# Designing a nanobody against a sponge cupin domain

The site on the Cupin 2 conserved barrel domain-containing protein of Amphimedon queenslandica poses a mixed chemical problem. It consists mostly of loops, where aromatic rings, basic side chains and exposed peptide groups lie close together, so a binder has to cover nonpolar surface while satisfying the polar atoms it buries. All structures and binding effects described here are predicted by computation, and none is measured.

Target sequence: MASNLEVGEKIESFFTITRIYSSQDGESHFGTVKIKMKGKGDIGSISDIIPSTGLMFRETPSSYNYSWHTAPRRQFIVNLDASVQVTVSSGEKRILKEGEVFFVEDTTGKGHFSESVDGKVRRSVFLPVPDDYKLPTDC

Starting nanobody: QVQLVESGGGLVQAGDSLRLSCAASGRTDSIYYMGWFRQAPGKERERVASINLRDGYTDYADSVKGRFTISRDNAKRTLYLQMNTLKPEDTAVYYCAAPDTNYEGYWGQGTQVTVSS

Numbering runs sequentially along each chain and follows no antibody scheme. In the starting model, the binder's CDR1 lies along target residues Trp68 to Pro72, CDR2 meets the target's Thr107 to Lys110 loop, and CDR3 places Tyr103 against target Arg58, Pro72 and Phe126. Each candidate carries substitutions in the template, meaning the best nanobody so far.

1. Y33H in CDR1 and P99L in CDR3 are together predicted to strengthen binding, and this candidate becomes the template. Binder Tyr33 lies against target Trp68, His69 and Thr70, whereas His33 hydrogen-bonds to target Tyr66 and rests on it and His69. Leu99 reaches the same rings, where proline has no steady contact, and binder Met34 and Phe37 also engage Tyr66. Enclosing that tyrosine plausibly outweighs the hydrogen bonds lost in CDR2, though neither substitution can be credited alone.

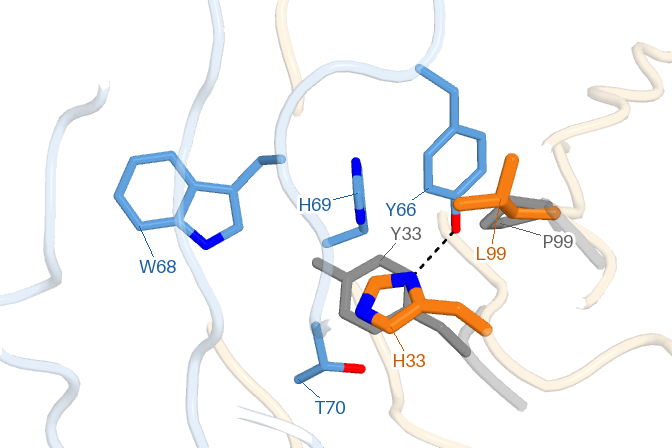
Y33H and P99L, with old side chains in gray, new ones in orange, and target Tyr66, Trp68, His69 and Thr70 in blue. The close-ups each come from a single predicted structure, whose polar contacts are dashed; a bond that most other predictions lack is treated as absent in the text.

2. With A97P and L99P in CDR3, the candidate underperforms badly in silico and is dropped. In the template, Ala97 touches target Tyr66 and Leu99 covers both Tyr66 and His69. The candidate has no reliable binding geometry, so its contacts cannot be read. Prolines restrict the backbone and lack an amide hydrogen, which may distort the base of the loop.

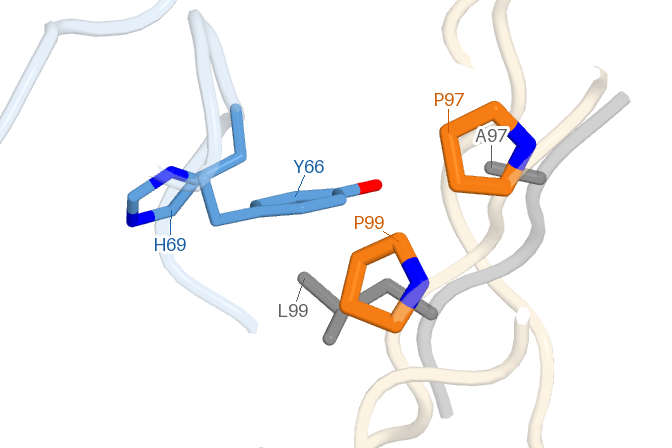
A97P and L99P beside target Tyr66 and His69.

3. Y103R in CDR3 is predicted to weaken binding greatly, so tyrosine stays. Binder Tyr103 sits among target Arg58, Pro72 and Phe126 and hydrogen-bonds to Gln75. Arginine finds other hydrogen bonds, including to target His69, but gives up the Gln75 bond and the packing against Arg58. A positive charge probably suits this partly nonpolar, arginine-flanked pocket less well than a ring does.

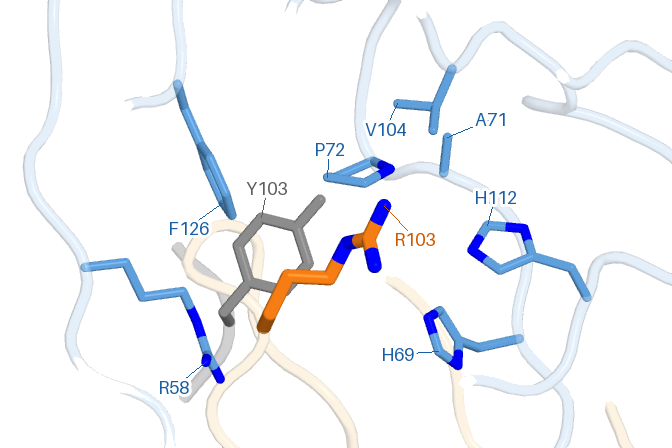
Y103R among target residues including Arg58, His69, Pro72 and Phe126.

4. D55S in CDR2, paired with G105A in CDR3, is expected to help, and both enter the template. Binder Asp55 touches target Thr108 and hydrogen-bonds to the Gly109 backbone, while serine bonds to Thr108 instead. Ala105 adds a methyl group against target Tyr66, where glycine makes no lasting contact. Either change could account for the gain.

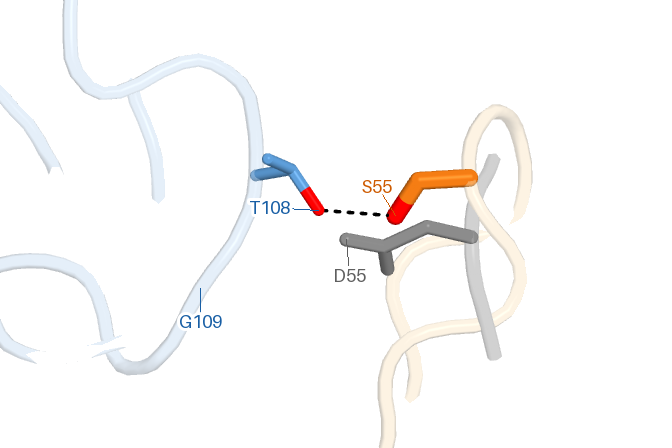
D55S next to target Thr108 and Gly109.

5. N52S in CDR2 is predicted to diminish binding and is not kept. Binder Asn52 bridges separate target loops, hydrogen-bonding to Thr70 and the backbone of Thr107. Serine holds neither, presumably because it is too short, and the bond from binder Ser55 to target Thr108 disappears as well.

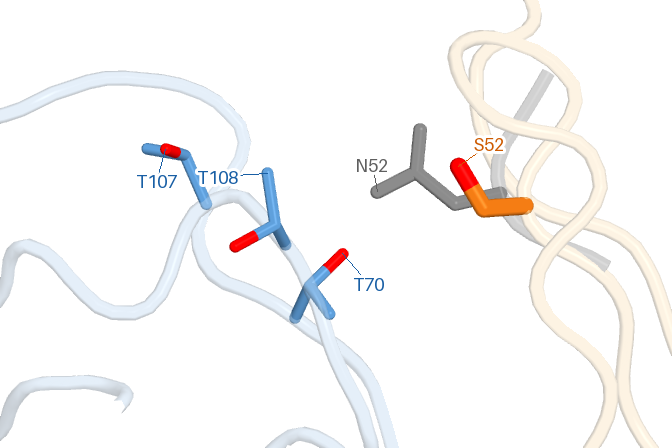
N52S with target Thr70, Thr107 and Thr108.

6. The CDR2 pair R54W and Y57H is predicted to destabilize the complex markedly, leaving the template unchanged. Binder Trp54 leans on target Pro72 but lacks arginine's hydrogen bond to its backbone. Binder Tyr57 spans target Gly26, Gly109 and Lys110, while the smaller histidine reaches only Gly109. Added bulk at one position and lost coverage at the other may both contribute.

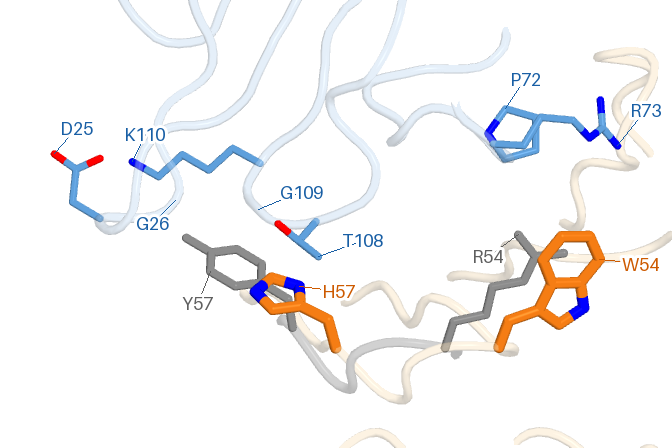
R54W and Y57H near target Gly26, Pro72, Gly109 and Lys110.

7. Combining S55G and D59E in CDR2 is expected to hurt, and neither is retained. Glycine cannot make the hydrogen bond from binder Ser55 to target Thr108, and it may loosen the turn. Binder Glu59 touches target Lys110 just as aspartate does. The contacts point toward position 55, although the pairing leaves that uncertain.

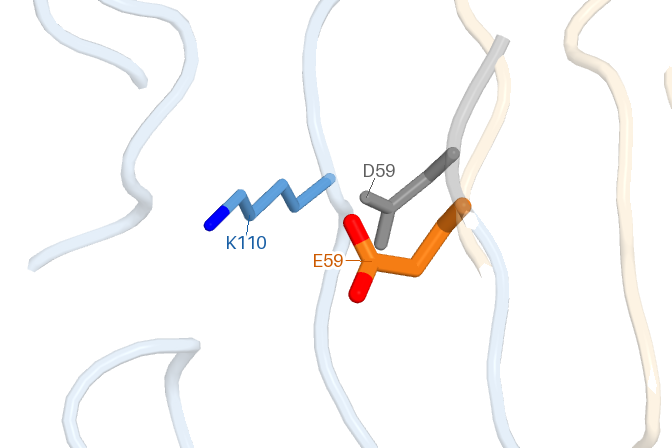
D59E beside target Lys110.

8. A candidate with G35N in CDR1 and S55D in CDR2 outperforms the template in silico and replaces it. Binder Gly35 only grazes target Tyr66, but asparagine rests against it and hydrogen-bonds to the backbone of Tyr66 and Trp68. An amide, able to donate and accept, is a natural partner for exposed peptide groups. The restored Asp55 regains its original contacts, so credit cannot be divided. The gain comes despite binder Asn52 losing its bond to target Thr70, binder Ala105 easing off Tyr66, and framework Arg47 approaching the like-charged target Lys110.

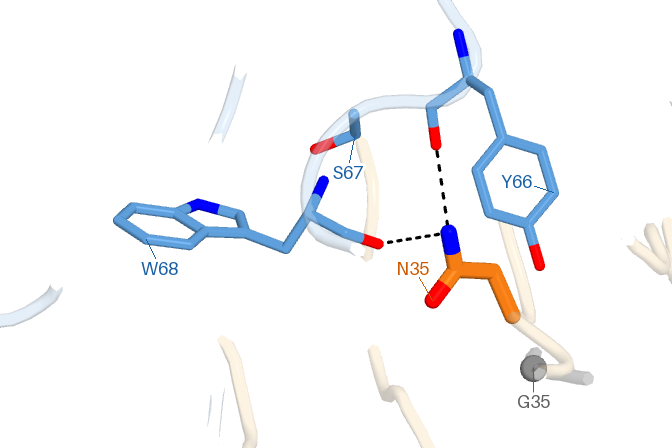
G35N alongside target Tyr66, Ser67 and Trp68.

9. R54M in CDR2 leaves predicted binding about the same, and the template keeps arginine. Binder Arg54 touches target Pro72 and hydrogen-bonds to its backbone, whereas methionine makes no steady contact. Those interactions appear to be worth little overall, perhaps because ordering and desolvating a long charged side chain offsets them.

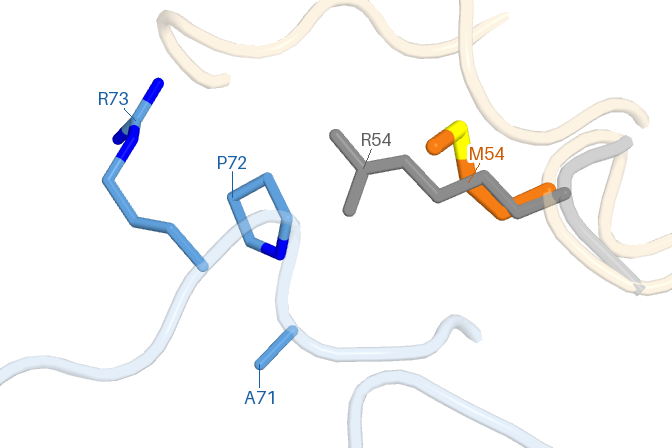
R54M near target Ala71, Pro72 and Arg73.

10. R54P, at the same position, is predicted to boost binding and is carried forward. Like methionine, proline gives up the contacts with target Pro72, but here binder Asn52 settles against target Thr70 and recovers its hydrogen bond. Since removing arginine is not enough by itself, the likely benefit is that proline holds CDR2 in a favorable shape.

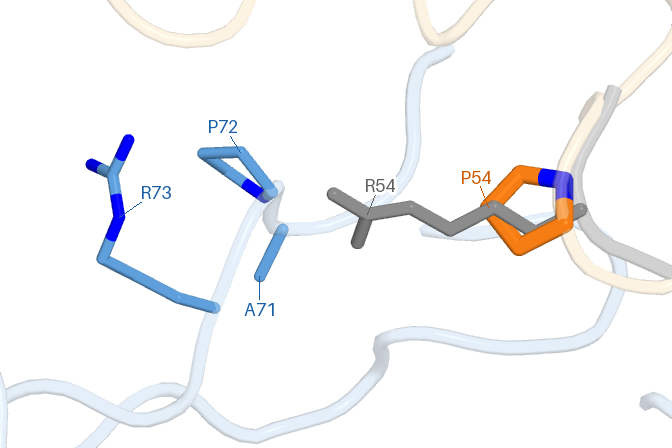
R54P near target Ala71, Pro72 and Arg73.

11. N35L in CDR1 with A105I in CDR3 is expected to hurt severely, so the template stands. Leucine cannot reproduce the hydrogen bonds from binder Asn35 to the target backbone and merely brushes Ser67 and Trp68. Binder His33 also loses its hold on target Tyr66, and Ile105 lacks even alanine's faint contact there. The missing amide is a plausible cause, though the bulkier isoleucine may share responsibility.

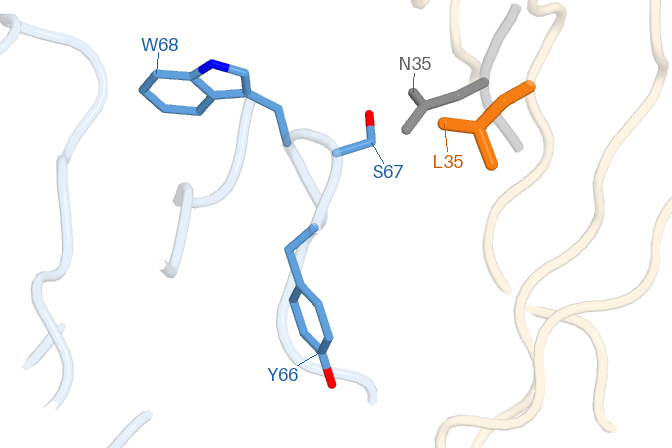
N35L alongside target Tyr66, Ser67 and Trp68.

12. Y103W in CDR3 roughly matches the template in silico and is not adopted. Tryptophan keeps target Pro72 and Phe126, extends to His69, Ala71, Ile77 and His112, and hydrogen-bonds to the Thr70 backbone in place of Gln75. The pocket seems to accept a larger ring, but the broader contact brings no predicted advantage.

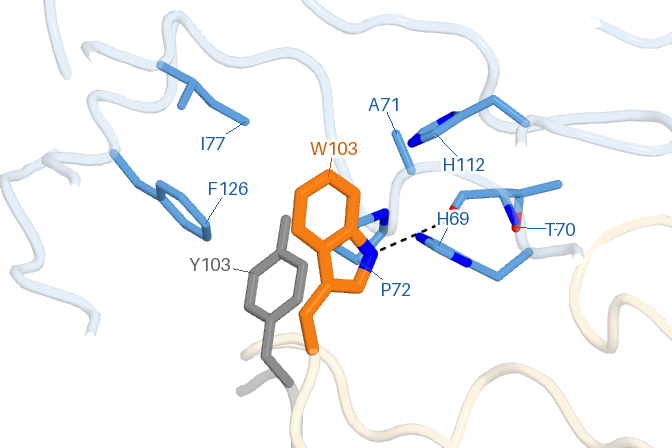
Y103W among target residues including His69, Pro72, Ile77, His112 and Phe126.

13. Y32H in CDR1 and Y57H in CDR2 are predicted to weaken binding, and both tyrosines stay. Binder His32 preserves the bond to the target's Thr70 backbone and the contact with Pro72, but no longer covers Thr70 and Ala71. Binder His57 loses target Gly26. Smaller, more polar rings probably bury these surfaces less well.

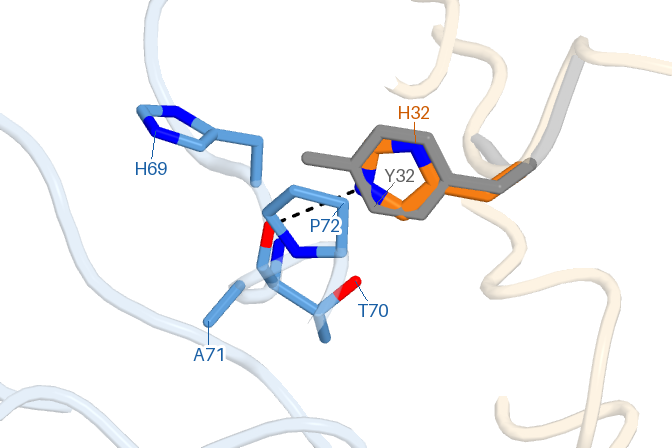
Y32H with target His69, Thr70, Ala71 and Pro72.

14. The CDR3 substitutions L99Q and Y103L are predicted to diminish binding sharply and are discarded. Binder Gln99 still touches target Tyr66 and His69 and adds a hydrogen bond to Tyr64. Binder Leu103 keeps tyrosine's packing partners but cannot bond to target Gln75, and binder Asn35 shifts off the Tyr66 backbone. So much contact survives that the size of the loss is not well explained.

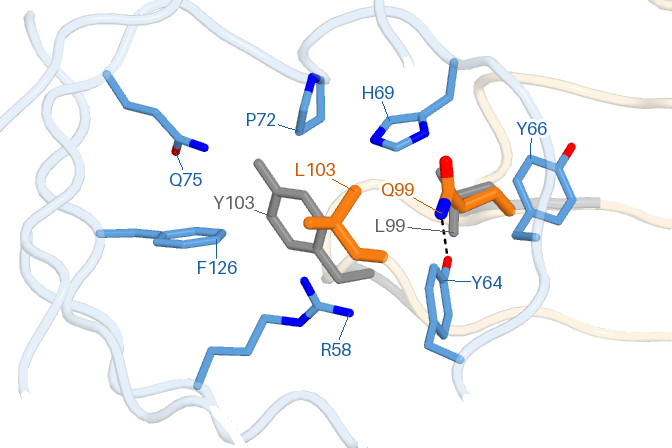
L99Q and Y103L among target residues including Arg58, Tyr64, Tyr66, Gln75 and Phe126.

15. Carrying Y57S in CDR2 and L99V in CDR3, this candidate underperforms by a wide margin in silico and is set aside. Binder Ser57 only skims target Gly109, leaving Gly26 and Lys110. The shorter Val99 retains target His69 but misses Tyr66, as does binder Phe37. Thinner packing in separate parts of the interface is the likely cost.

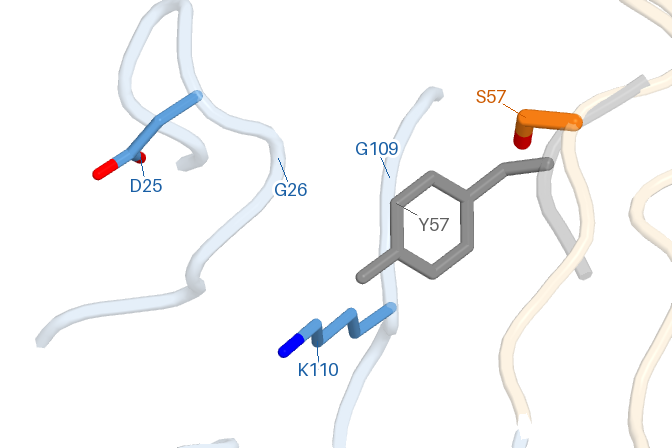
Y57S near target Asp25, Gly26, Gly109 and Lys110.

16. D59E in CDR2 plus L99Y in CDR3 is predicted to destabilize the complex substantially, and the template is retained. Binder Glu59 still touches target Lys110 but loses aspartate's salt bridge. Binder Tyr99 holds neither target Tyr66 nor His69, and binder Tyr32 and His33 shed some contacts too. Tyrosine may be too large for the space leucine fills, although its effect is not isolated.

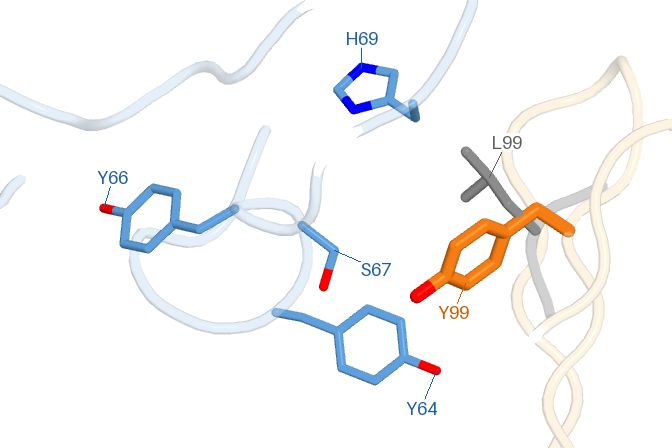
L99Y with target Tyr64, Tyr66, Ser67 and His69.

The best design overall is candidate 10, which far outperforms the starting nanobody in silico. It carries Y33H, G35N, R54P, P99L and G105A, with position 55 back at its original aspartate, and its interface is modelled with confidence.

Final nanobody: QVQLVESGGGLVQAGDSLRLSCAASGRTDSIYHMNWFRQAPGKERERVASINLPDGYTDYADSVKGRFTISRDNAKRTLYLQMNTLKPEDTAVYYCAALDTNYEAYWGQGTQVTVSS

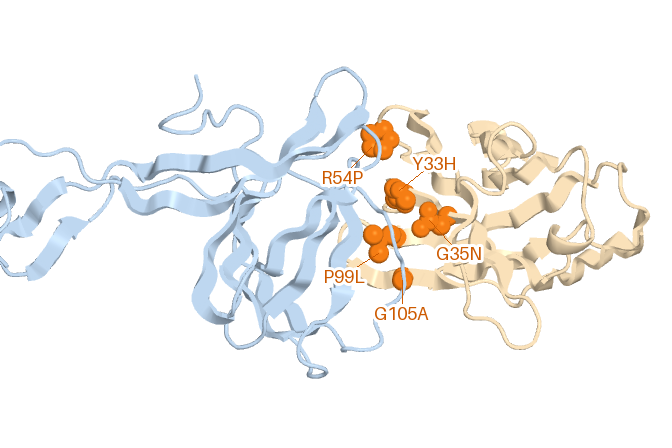
The final complex, with the target in pale blue, the binder in pale orange, and side chains that differ from the start as orange spheres.

The predictions favor a binder that surrounds target Tyr66 and satisfies the neighboring backbone. Binder His33, Phe37, Ala97 and Leu99 supply the enclosure, and Asn35 supplies the amide. Leucine appears to have a suitable size and polarity at position 99, though every alternative comes with another substitution. Binder position 103 favors an aromatic ring against target Pro72 and Phe126, with tyrosine and tryptophan about equal, and Tyr32 covers the target's Thr70 to Pro72 stretch.

In CDR2, the models favor Asn52 to bridge the target's loops, proline at 54 apparently for shape, a small hydrogen-bonding residue at 55, a broad ring at 57, and Asp59 facing target Lys110. They argue against arginine at 103 and serine at 52. With the caution due to paired substitutions, they also discourage prolines at the base of CDR3, a nonpolar residue at 35, and smaller replacements for binder Tyr32 and Tyr57.